# A minibinder for the BTB domain of Kelch-like protein 38

The target was the BTB domain of Kelch-like protein 38 from Danio rerio.

Target sequence: TDVILCTEDKEIPCHRNVLVSSSPYFRAMFCSNFRESSQARVDLKGIASEVIECVVDYIYTGSITITM

Starting binder: GKEIYYIKRKKNGLPIDLSDVKILKKMAKKDPQILILIFGLDKENLPLEEIPEKIISMSDKEFIKYVKEVFEEAKKLQ

Modelled complex:
């Protein structure tokens, strides 16, 4: 892993190239001149850890399960 | 009573397809942050509260076109 996605509750170690390949959000974050592009830890303020876990799971596995 | 929805990314590089649009619009209504974090929808400088309404107001064709455009613009960031 080469980046940690941080919420209030959890730290989720990830790979930048995996996040970038599957998410325009993370591609903009890591491939831009913004300060997040070089940081080992990225603070995702205001986002619930449950939401981040769902997103990361989809990015890595290609699948997401949603209960509505 | 809860409904369970399952979404799987398609093999040709697009993270969603037309068959999932109904589910994705429901996601935007319930929890728009998932779509923002995957598709970067906040990059259009809309206030957070307007993003779900924009997505819900689109026809299915407009939504797919919008997602494709976001994905193609993101590819330019290399």
């Amino acid at each position: 892993t080469d980046v940690i996605l941080c919420t209030e509750d959890k730290e989720i170690p990830c790979h930048r190239n995996v996040l970038v390949s599957s998410s325009p959000y993370f591609r903009a974050m890591f491939c831009s001149n913004f300060r997040e592009s070089s940081q080992a830890r990225v603070d995702l303020k205001g986002i619930a850890s449950e939401v981040i876990e769902c997103v990361v799971d989809y990015i890595y596995t290609g699948s997401i399960t949603i209960t509505m | 009573g809860k409904e369970i929805y399952y979404i799987k990314r398609k093999k040709n590089g697009l993270p969603i397809d037309l068959s999932d649009v109904k589910i994705l619009k429901k996601m935007a209504k319930k929890d728009p942050q998932i779509l923002i974090l995957i598709f970067g929808l906040d990059k259009e400088n809309l206030p957070l509260e307007e993003i779900p309404e924009k997505i819900i107001s689109m026809s299915d064709k407009e939504f797919i076109k919008y997602v494709k455009e976001v994905f193609e613009e993101a590819k330019k960031l290399q």

All structures and effects were computed rather than measured, with each effect judged by comparing predicted interfaces.

## Strand 1 and helix 1

The first candidate combined Y5I in binder strand 1 with I23L in helix 1 and was predicted to impair binding severely. Tyr5 had made a backbone hydrogen bond with target Ile66 and rested against target Met68, whereas Ile23 had no consistent target contact. The altered binder could not be placed reliably, so there were no new contacts to interpret. The starting design remained the baseline.

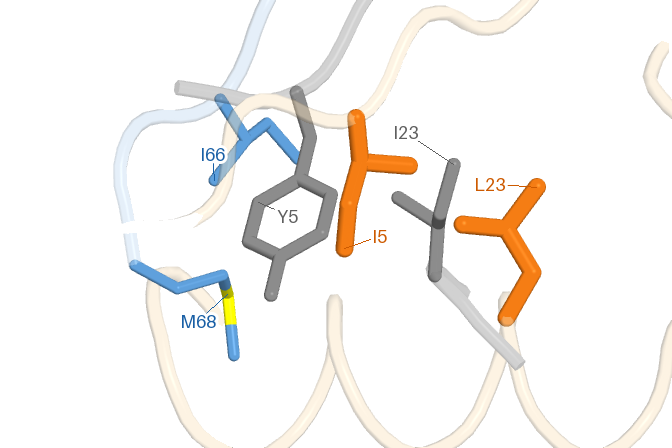
Y5I and I23L with target Ile66 and Met68, showing old side chains in gray, new ones in orange and target residues in blue. Each close-up shows one of several predicted models, with close polar atoms joined by dashes; the text counts only contacts that most of the models share.

K2P, in the loop before strand 1, left computed binding essentially unchanged. Lys2 had lain against target Thr67, while proline only grazed Thr67 and Met68. The lysine contact therefore seemed to contribute little, and the change was not kept.

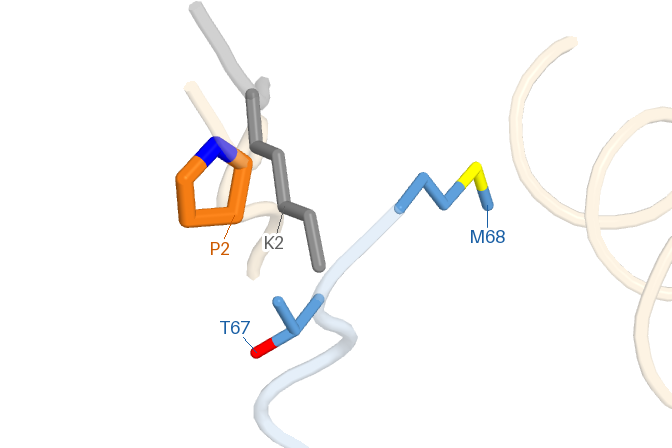
K2P beside target Thr67 and Met68.

Pairing Y5I with the loop change G40I gave a much poorer predicted binder. Gly40 had sat at the fringe of target Pro24 and Tyr25, and once again no dependable complex emerged. The shared Y5I change was the natural suspect, since a branched isoleucine might not cover target Met68 as an aromatic ring could, but it was never tested alone.

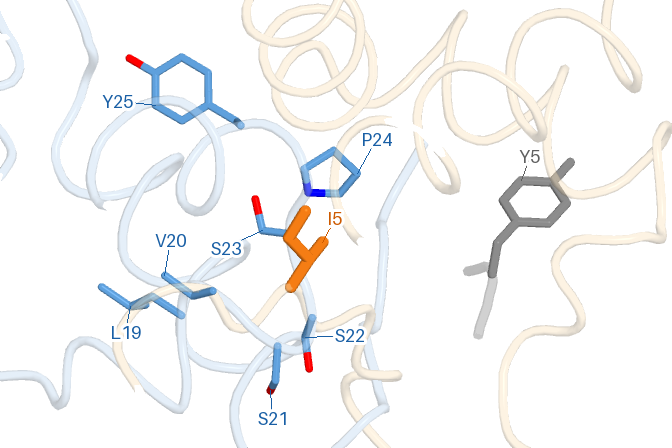
Y5I, with the candidate laid onto the earlier design's pose and target Leu19 through Tyr25 drawn.

Y6K in strand 1, together with M27I in helix 1, was predicted to improve binding greatly. Tyr6 had leaned on target Ser63 and hydrogen-bonded to it, whereas lysine lay against target Thr65. Met27 had reached target Ile66 and Met68, and the shorter isoleucine kept only Ile66. Elsewhere, binder Ile34 moved from target Val55 to Cys54, and target Ile64 gained a side-chain contact with binder Ile38 while losing that with binder Ile7.

A more rigid side chain at position 27 may have let the helices settle better on this nonpolar surface, although neither change could be credited separately. Both entered the baseline.

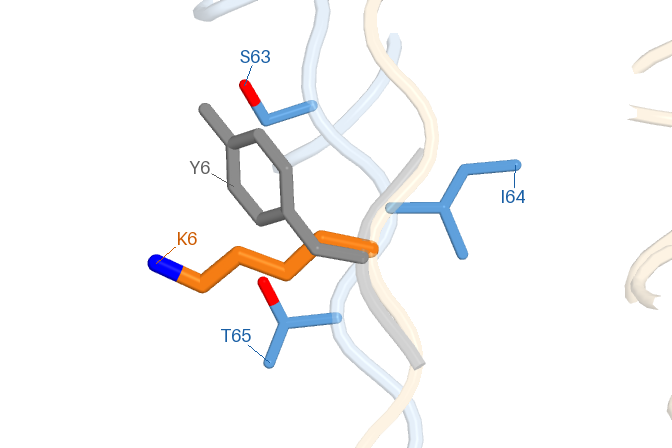
Y6K alongside target Ser63, Ile64 and Thr65.

## Helix 4 and the surface around target Pro24

Computed binding went up with V70S, a single change in helix 4. Valine had pressed against target Pro24, which serine only brushed. Meanwhile binder Ala74 gained contact with target Arg27, binder Ile34 reached target Val51, and binder Ile7 recovered its packing with target Ile64. The smaller side chain plausibly allowed a better overall fit at the price of a local contact. Ser70 was carried forward.

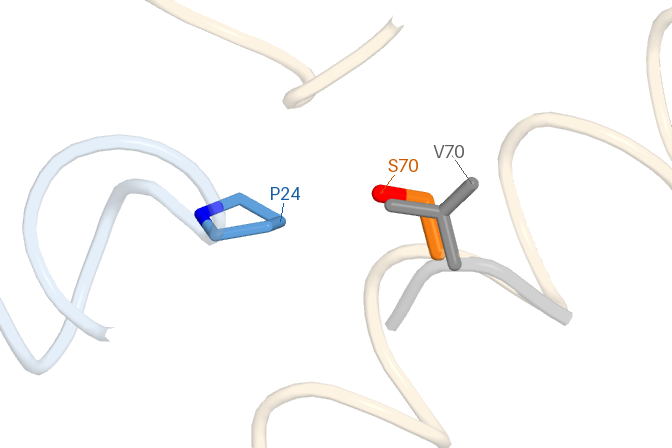
V70S next to target Pro24.

F71M, at the adjacent helix position, was expected to hurt. Methionine still met target Pro24, as phenylalanine had, so the contacts did not explain the decline. Aromatic rings often stack favorably on proline, and a flexible methionine may have been an inferior substitute. The baseline kept Phe71.

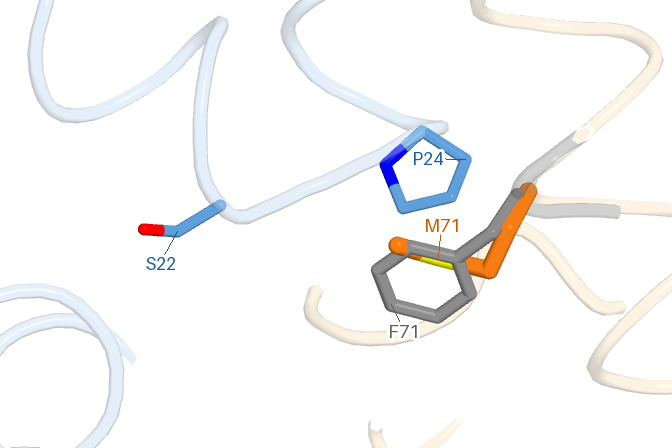
F71M with target Ser22 and Pro24.

A candidate carrying F71R and, in the terminal loop, L77V was a far poorer predicted binder. Arginine maintained contact with target Pro24. Leu77, however, had covered target Arg27 and Ala28 and hydrogen-bonded to Arg27 through its backbone, while valine merely skimmed Ala28, Cys31 and Ser32. Binder Ala74 also lost its hold on target Arg27, and binder Ile38 its hydrogen bond to target Ser23. Either the new charge or the shorter side chain could have loosened this region.

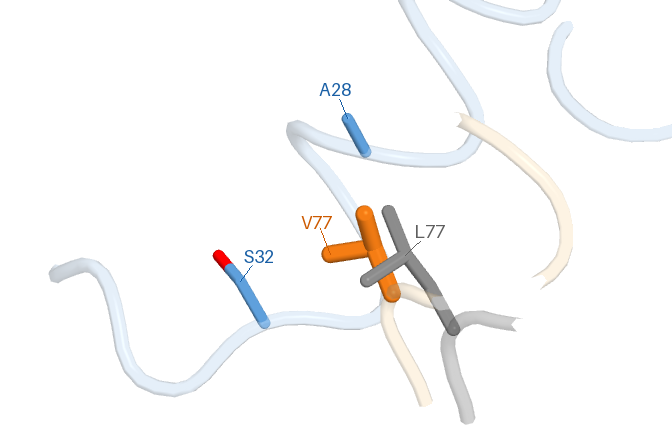
L77V near target Ala28 and Ser32, with the old binder laid onto the new pose.

With K8H in strand 1 and S70A in helix 4, computed binding went down. Lys8 had made only glancing contact with target Gly62 and Ser63, and histidine formed a hydrogen bond to Ser63. Alanine stayed as marginal to target Pro24 as serine had been. The contacts offered no reason for the loss, but they illustrated that an added hydrogen bond need not bring a net gain.

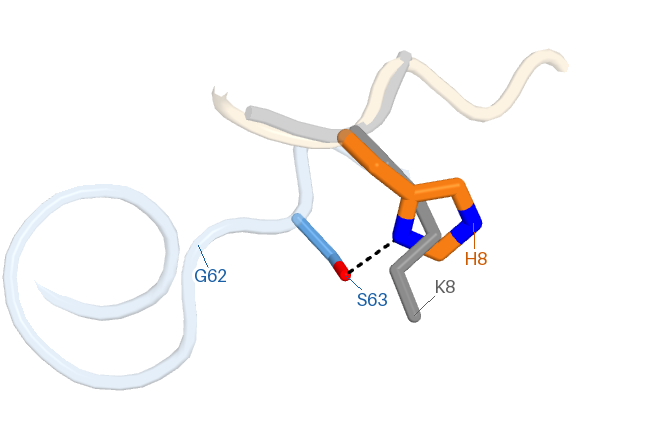
K8H beside target Gly62 and Ser63.

The combination of I4V in strand 1 and F71I was predicted to impair binding. Position 4 remained on the margin of target Thr65, Ile66 and Thr67, while Ile71 largely gave up the contact with target Pro24. This fitted a preference for an aromatic ring at position 71, though a cost from I4V could not be excluded.

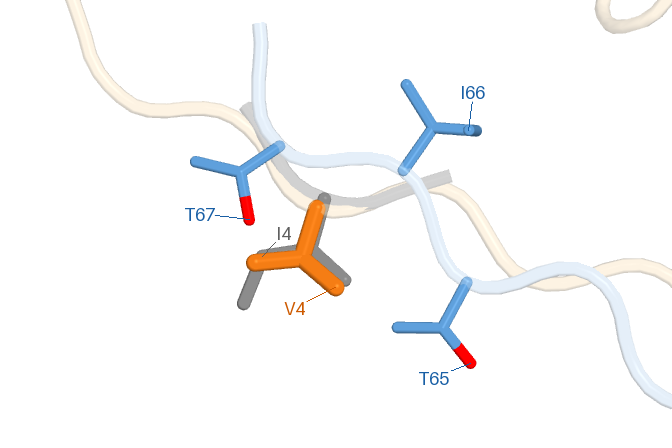
I4V alongside target Thr65, Ile66 and Thr67.

## Strand 1 and the loop that follows it

K6S and K8R, both in strand 1, yielded a better predicted binder. Lys6 had rested on target Thr65, whereas serine made only light contact with Ile64 and Thr65. Arg8 remained loosely associated with target Gly62 and Ser63 and extended toward Tyr58. These faint contacts did not clearly account for the gain, but they suggested that a long side chain at position 6 was dispensable. Both changes joined the baseline.

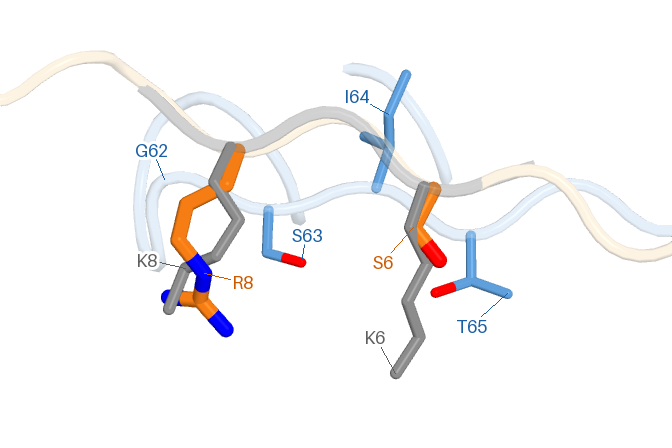
K6S and K8R with target Gly62, Ser63, Ile64 and Thr65.

R9E in the following loop, combined with I36A in helix 2, sent computed binding sharply down. Arg9 had lain along target Tyr58 and Gly62 and hydrogen-bonded to the backbones of Ile59 and Gly62. Glutamate made no lasting contact, and Ala36 retained little of the contact between Ile36 and target Tyr25.

The strand pairing also slipped: binder Gly1 replaced Glu3 opposite target Met68, and Glu3 replaced Tyr5 opposite target Ile66. Arg9 may have fixed the strand's register, since its side chain could donate hydrogen bonds to backbone carbonyls and a carboxylate could not. The share owed to I36A remained unresolved.

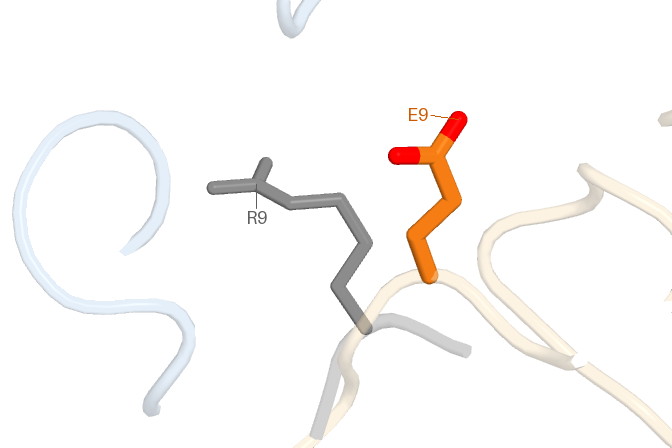
R9E, with the old binder laid onto the new pose and no target residue near enough to be drawn.

## The helical face and its flanking loops

I27M in helix 1 and I38F in helix 2 were together expected to hurt substantially. Ile27 had contacted target Ile66, and Ile38 had nestled against target Val55 and Tyr58 while its backbone hydrogen-bonded to Ser23. The candidate's position on the target was too uncertain to read. Methionine at position 27 had been compatible with a defined complex in the starting design, so crowding by Phe38 was a plausible, though unproven, cause.

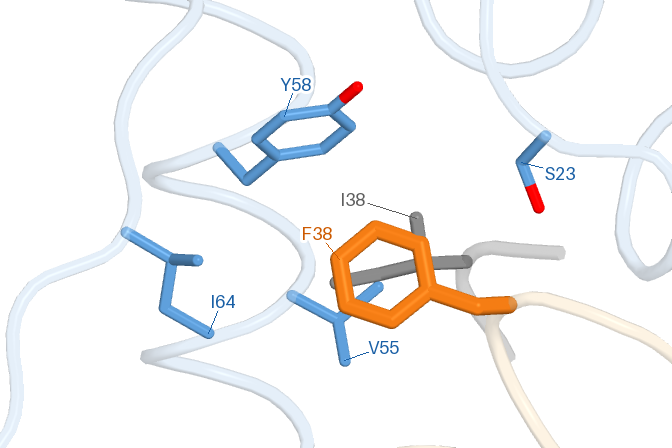
I38F among target Ser23, Val55, Tyr58 and Ile64.

The loop change P15M, made with K26V in helix 1, produced a much poorer predicted binder. Pro15 had been in slight contact with target Tyr58, as had Lys26 with target Met68, and neither replacement engaged the target consistently. Binder Leu14 gained contact with target Ser22, but binder Ile7 and Leu77 lost their packing against target Ile64 and Arg27, respectively. The effect may have been indirect, because proline restrains a loop and valine is poorly suited to a helix.

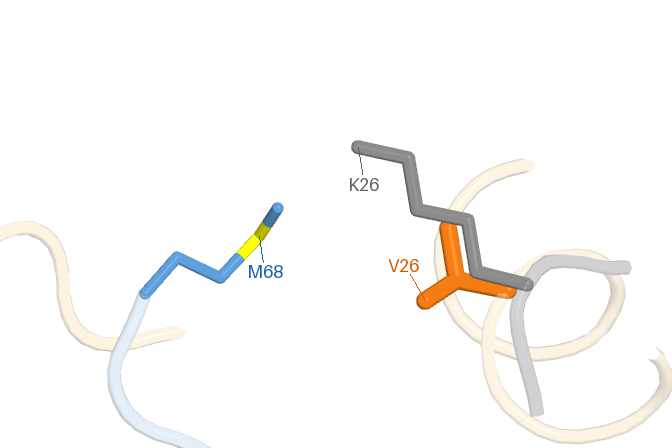
K26V near target Met68.

When S70A was paired with Q78M at the binder's C terminus, computed binding fell steeply. Gln78 had just reached target Cys31, whereas methionine settled against target Arg27. Position 70 stayed at the periphery of target Pro24. The added contact left the decline unexplained. Both candidates containing Ala70 had fared worse, hinting that the serine hydroxyl mattered, but each had carried another change.

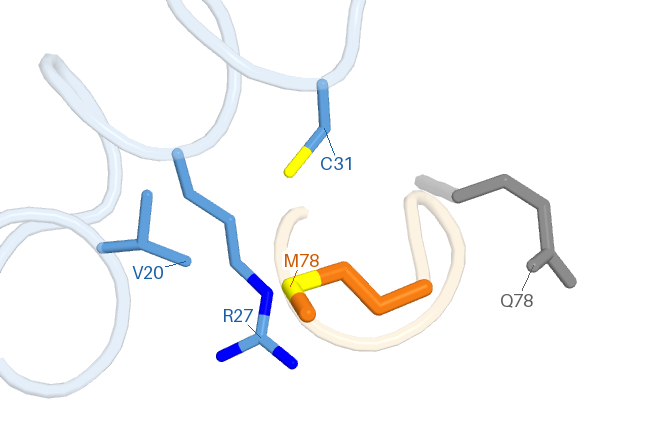
Q78M with target Val20, Arg27 and Cys31.

On its own, I38Y was predicted to impair binding strongly. Tyrosine preserved the hydrogen bond to target Ser23 and the contact with Tyr58, spread over Ser22, Ser23 and Ile59, and hydrogen-bonded to the Ser22 backbone. It left target Val55, however, and binder Ile34 shifted there from target Cys54. The ring was probably too large for the site and displaced helix 2, an interpretation that also fitted the phenylalanine candidate.

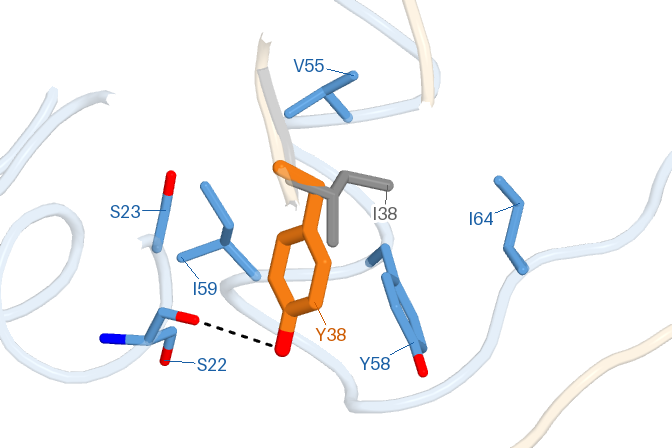
I38Y among target Ser22, Ser23, Val55, Tyr58, Ile59 and Ile64.

R9L, accompanied by V21K in helix 1, gave a far poorer predicted binder. No trustworthy arrangement of the complex was obtained. Leucine could not reproduce the side-chain hydrogen bond from Arg9 to target Ile59, a limitation it shared with glutamate. Val21 had made no regular target contact, so a lysine there might instead have disturbed the binder's own fold. Neither change was kept.

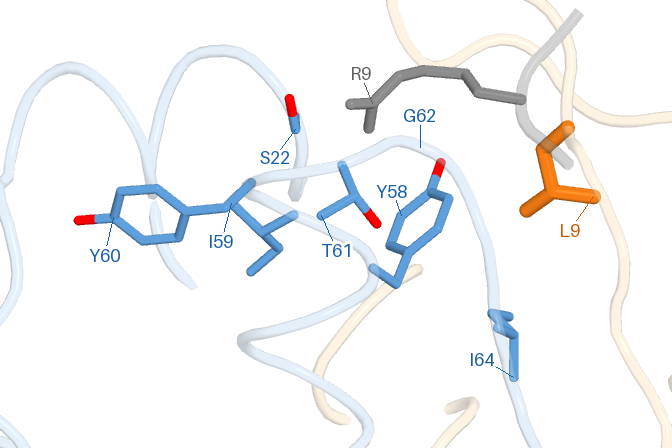
R9L with target Ser22, Tyr58 through Gly62, and Ile64.

## The interface as a whole

The best design differed from the start by Y6S, K8R, M27I and V70S. It was a far better predicted binder than the starting sequence, and its interface was modelled with confidence.

Final binder: GKEIYSIRRKKNGLPIDLSDVKILKKIAKKDPQILILIFGLDKENLPLEEIPEKIISMSDKEFIKYVKESFEEAKKLQ

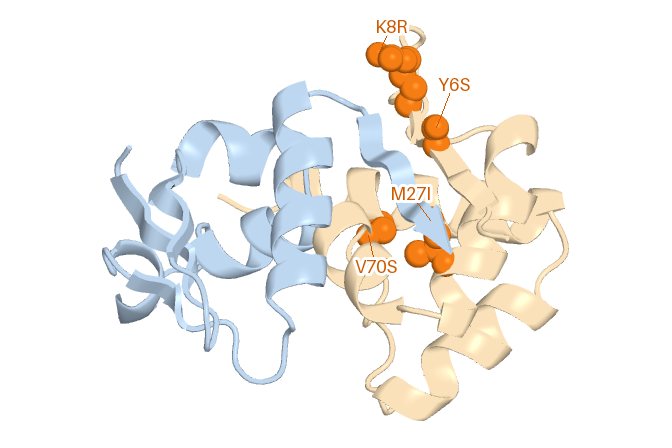
The whole final complex, with the target in pale blue, the binder in pale orange and side chains that differ from the start as orange spheres.

The predictions favored a binder strand paired with the target's strand, with the backbones of Glu3, Tyr5 and Ile7 bonded to target Met68, Ile66 and Ile64. Binder Arg9 and Lys30 supplied long, hydrogen-bond-donating side chains to the target backbone at Ile59 and Thr67. Beside the strand, the preferred surface was aliphatic: binder Ile27 met target Ile66, while binder Ile34, Ile36, Leu37 and Ile38 covered target Tyr25, Ile47, Val51, Cys54, Val55 and Tyr58. Around target Pro24 and Arg27, the favored binder residues were an aromatic Phe71, small residues at Ser70 and Ala74, and a leucine at position 77.

The clearest features to avoid, each isolated by a single change, were tyrosine at binder position 38, methionine at 71 and valine in place of serine at 70. Paired changes also argued, less directly, against replacing Tyr5 or Arg9 and against shortening Ile36 or Leu77. Binder positions 2 and 6 appeared more tolerant. Overall, predicted binding seemed to depend more on keeping the strand in register and the helices well seated than on adding contacts at any one residue.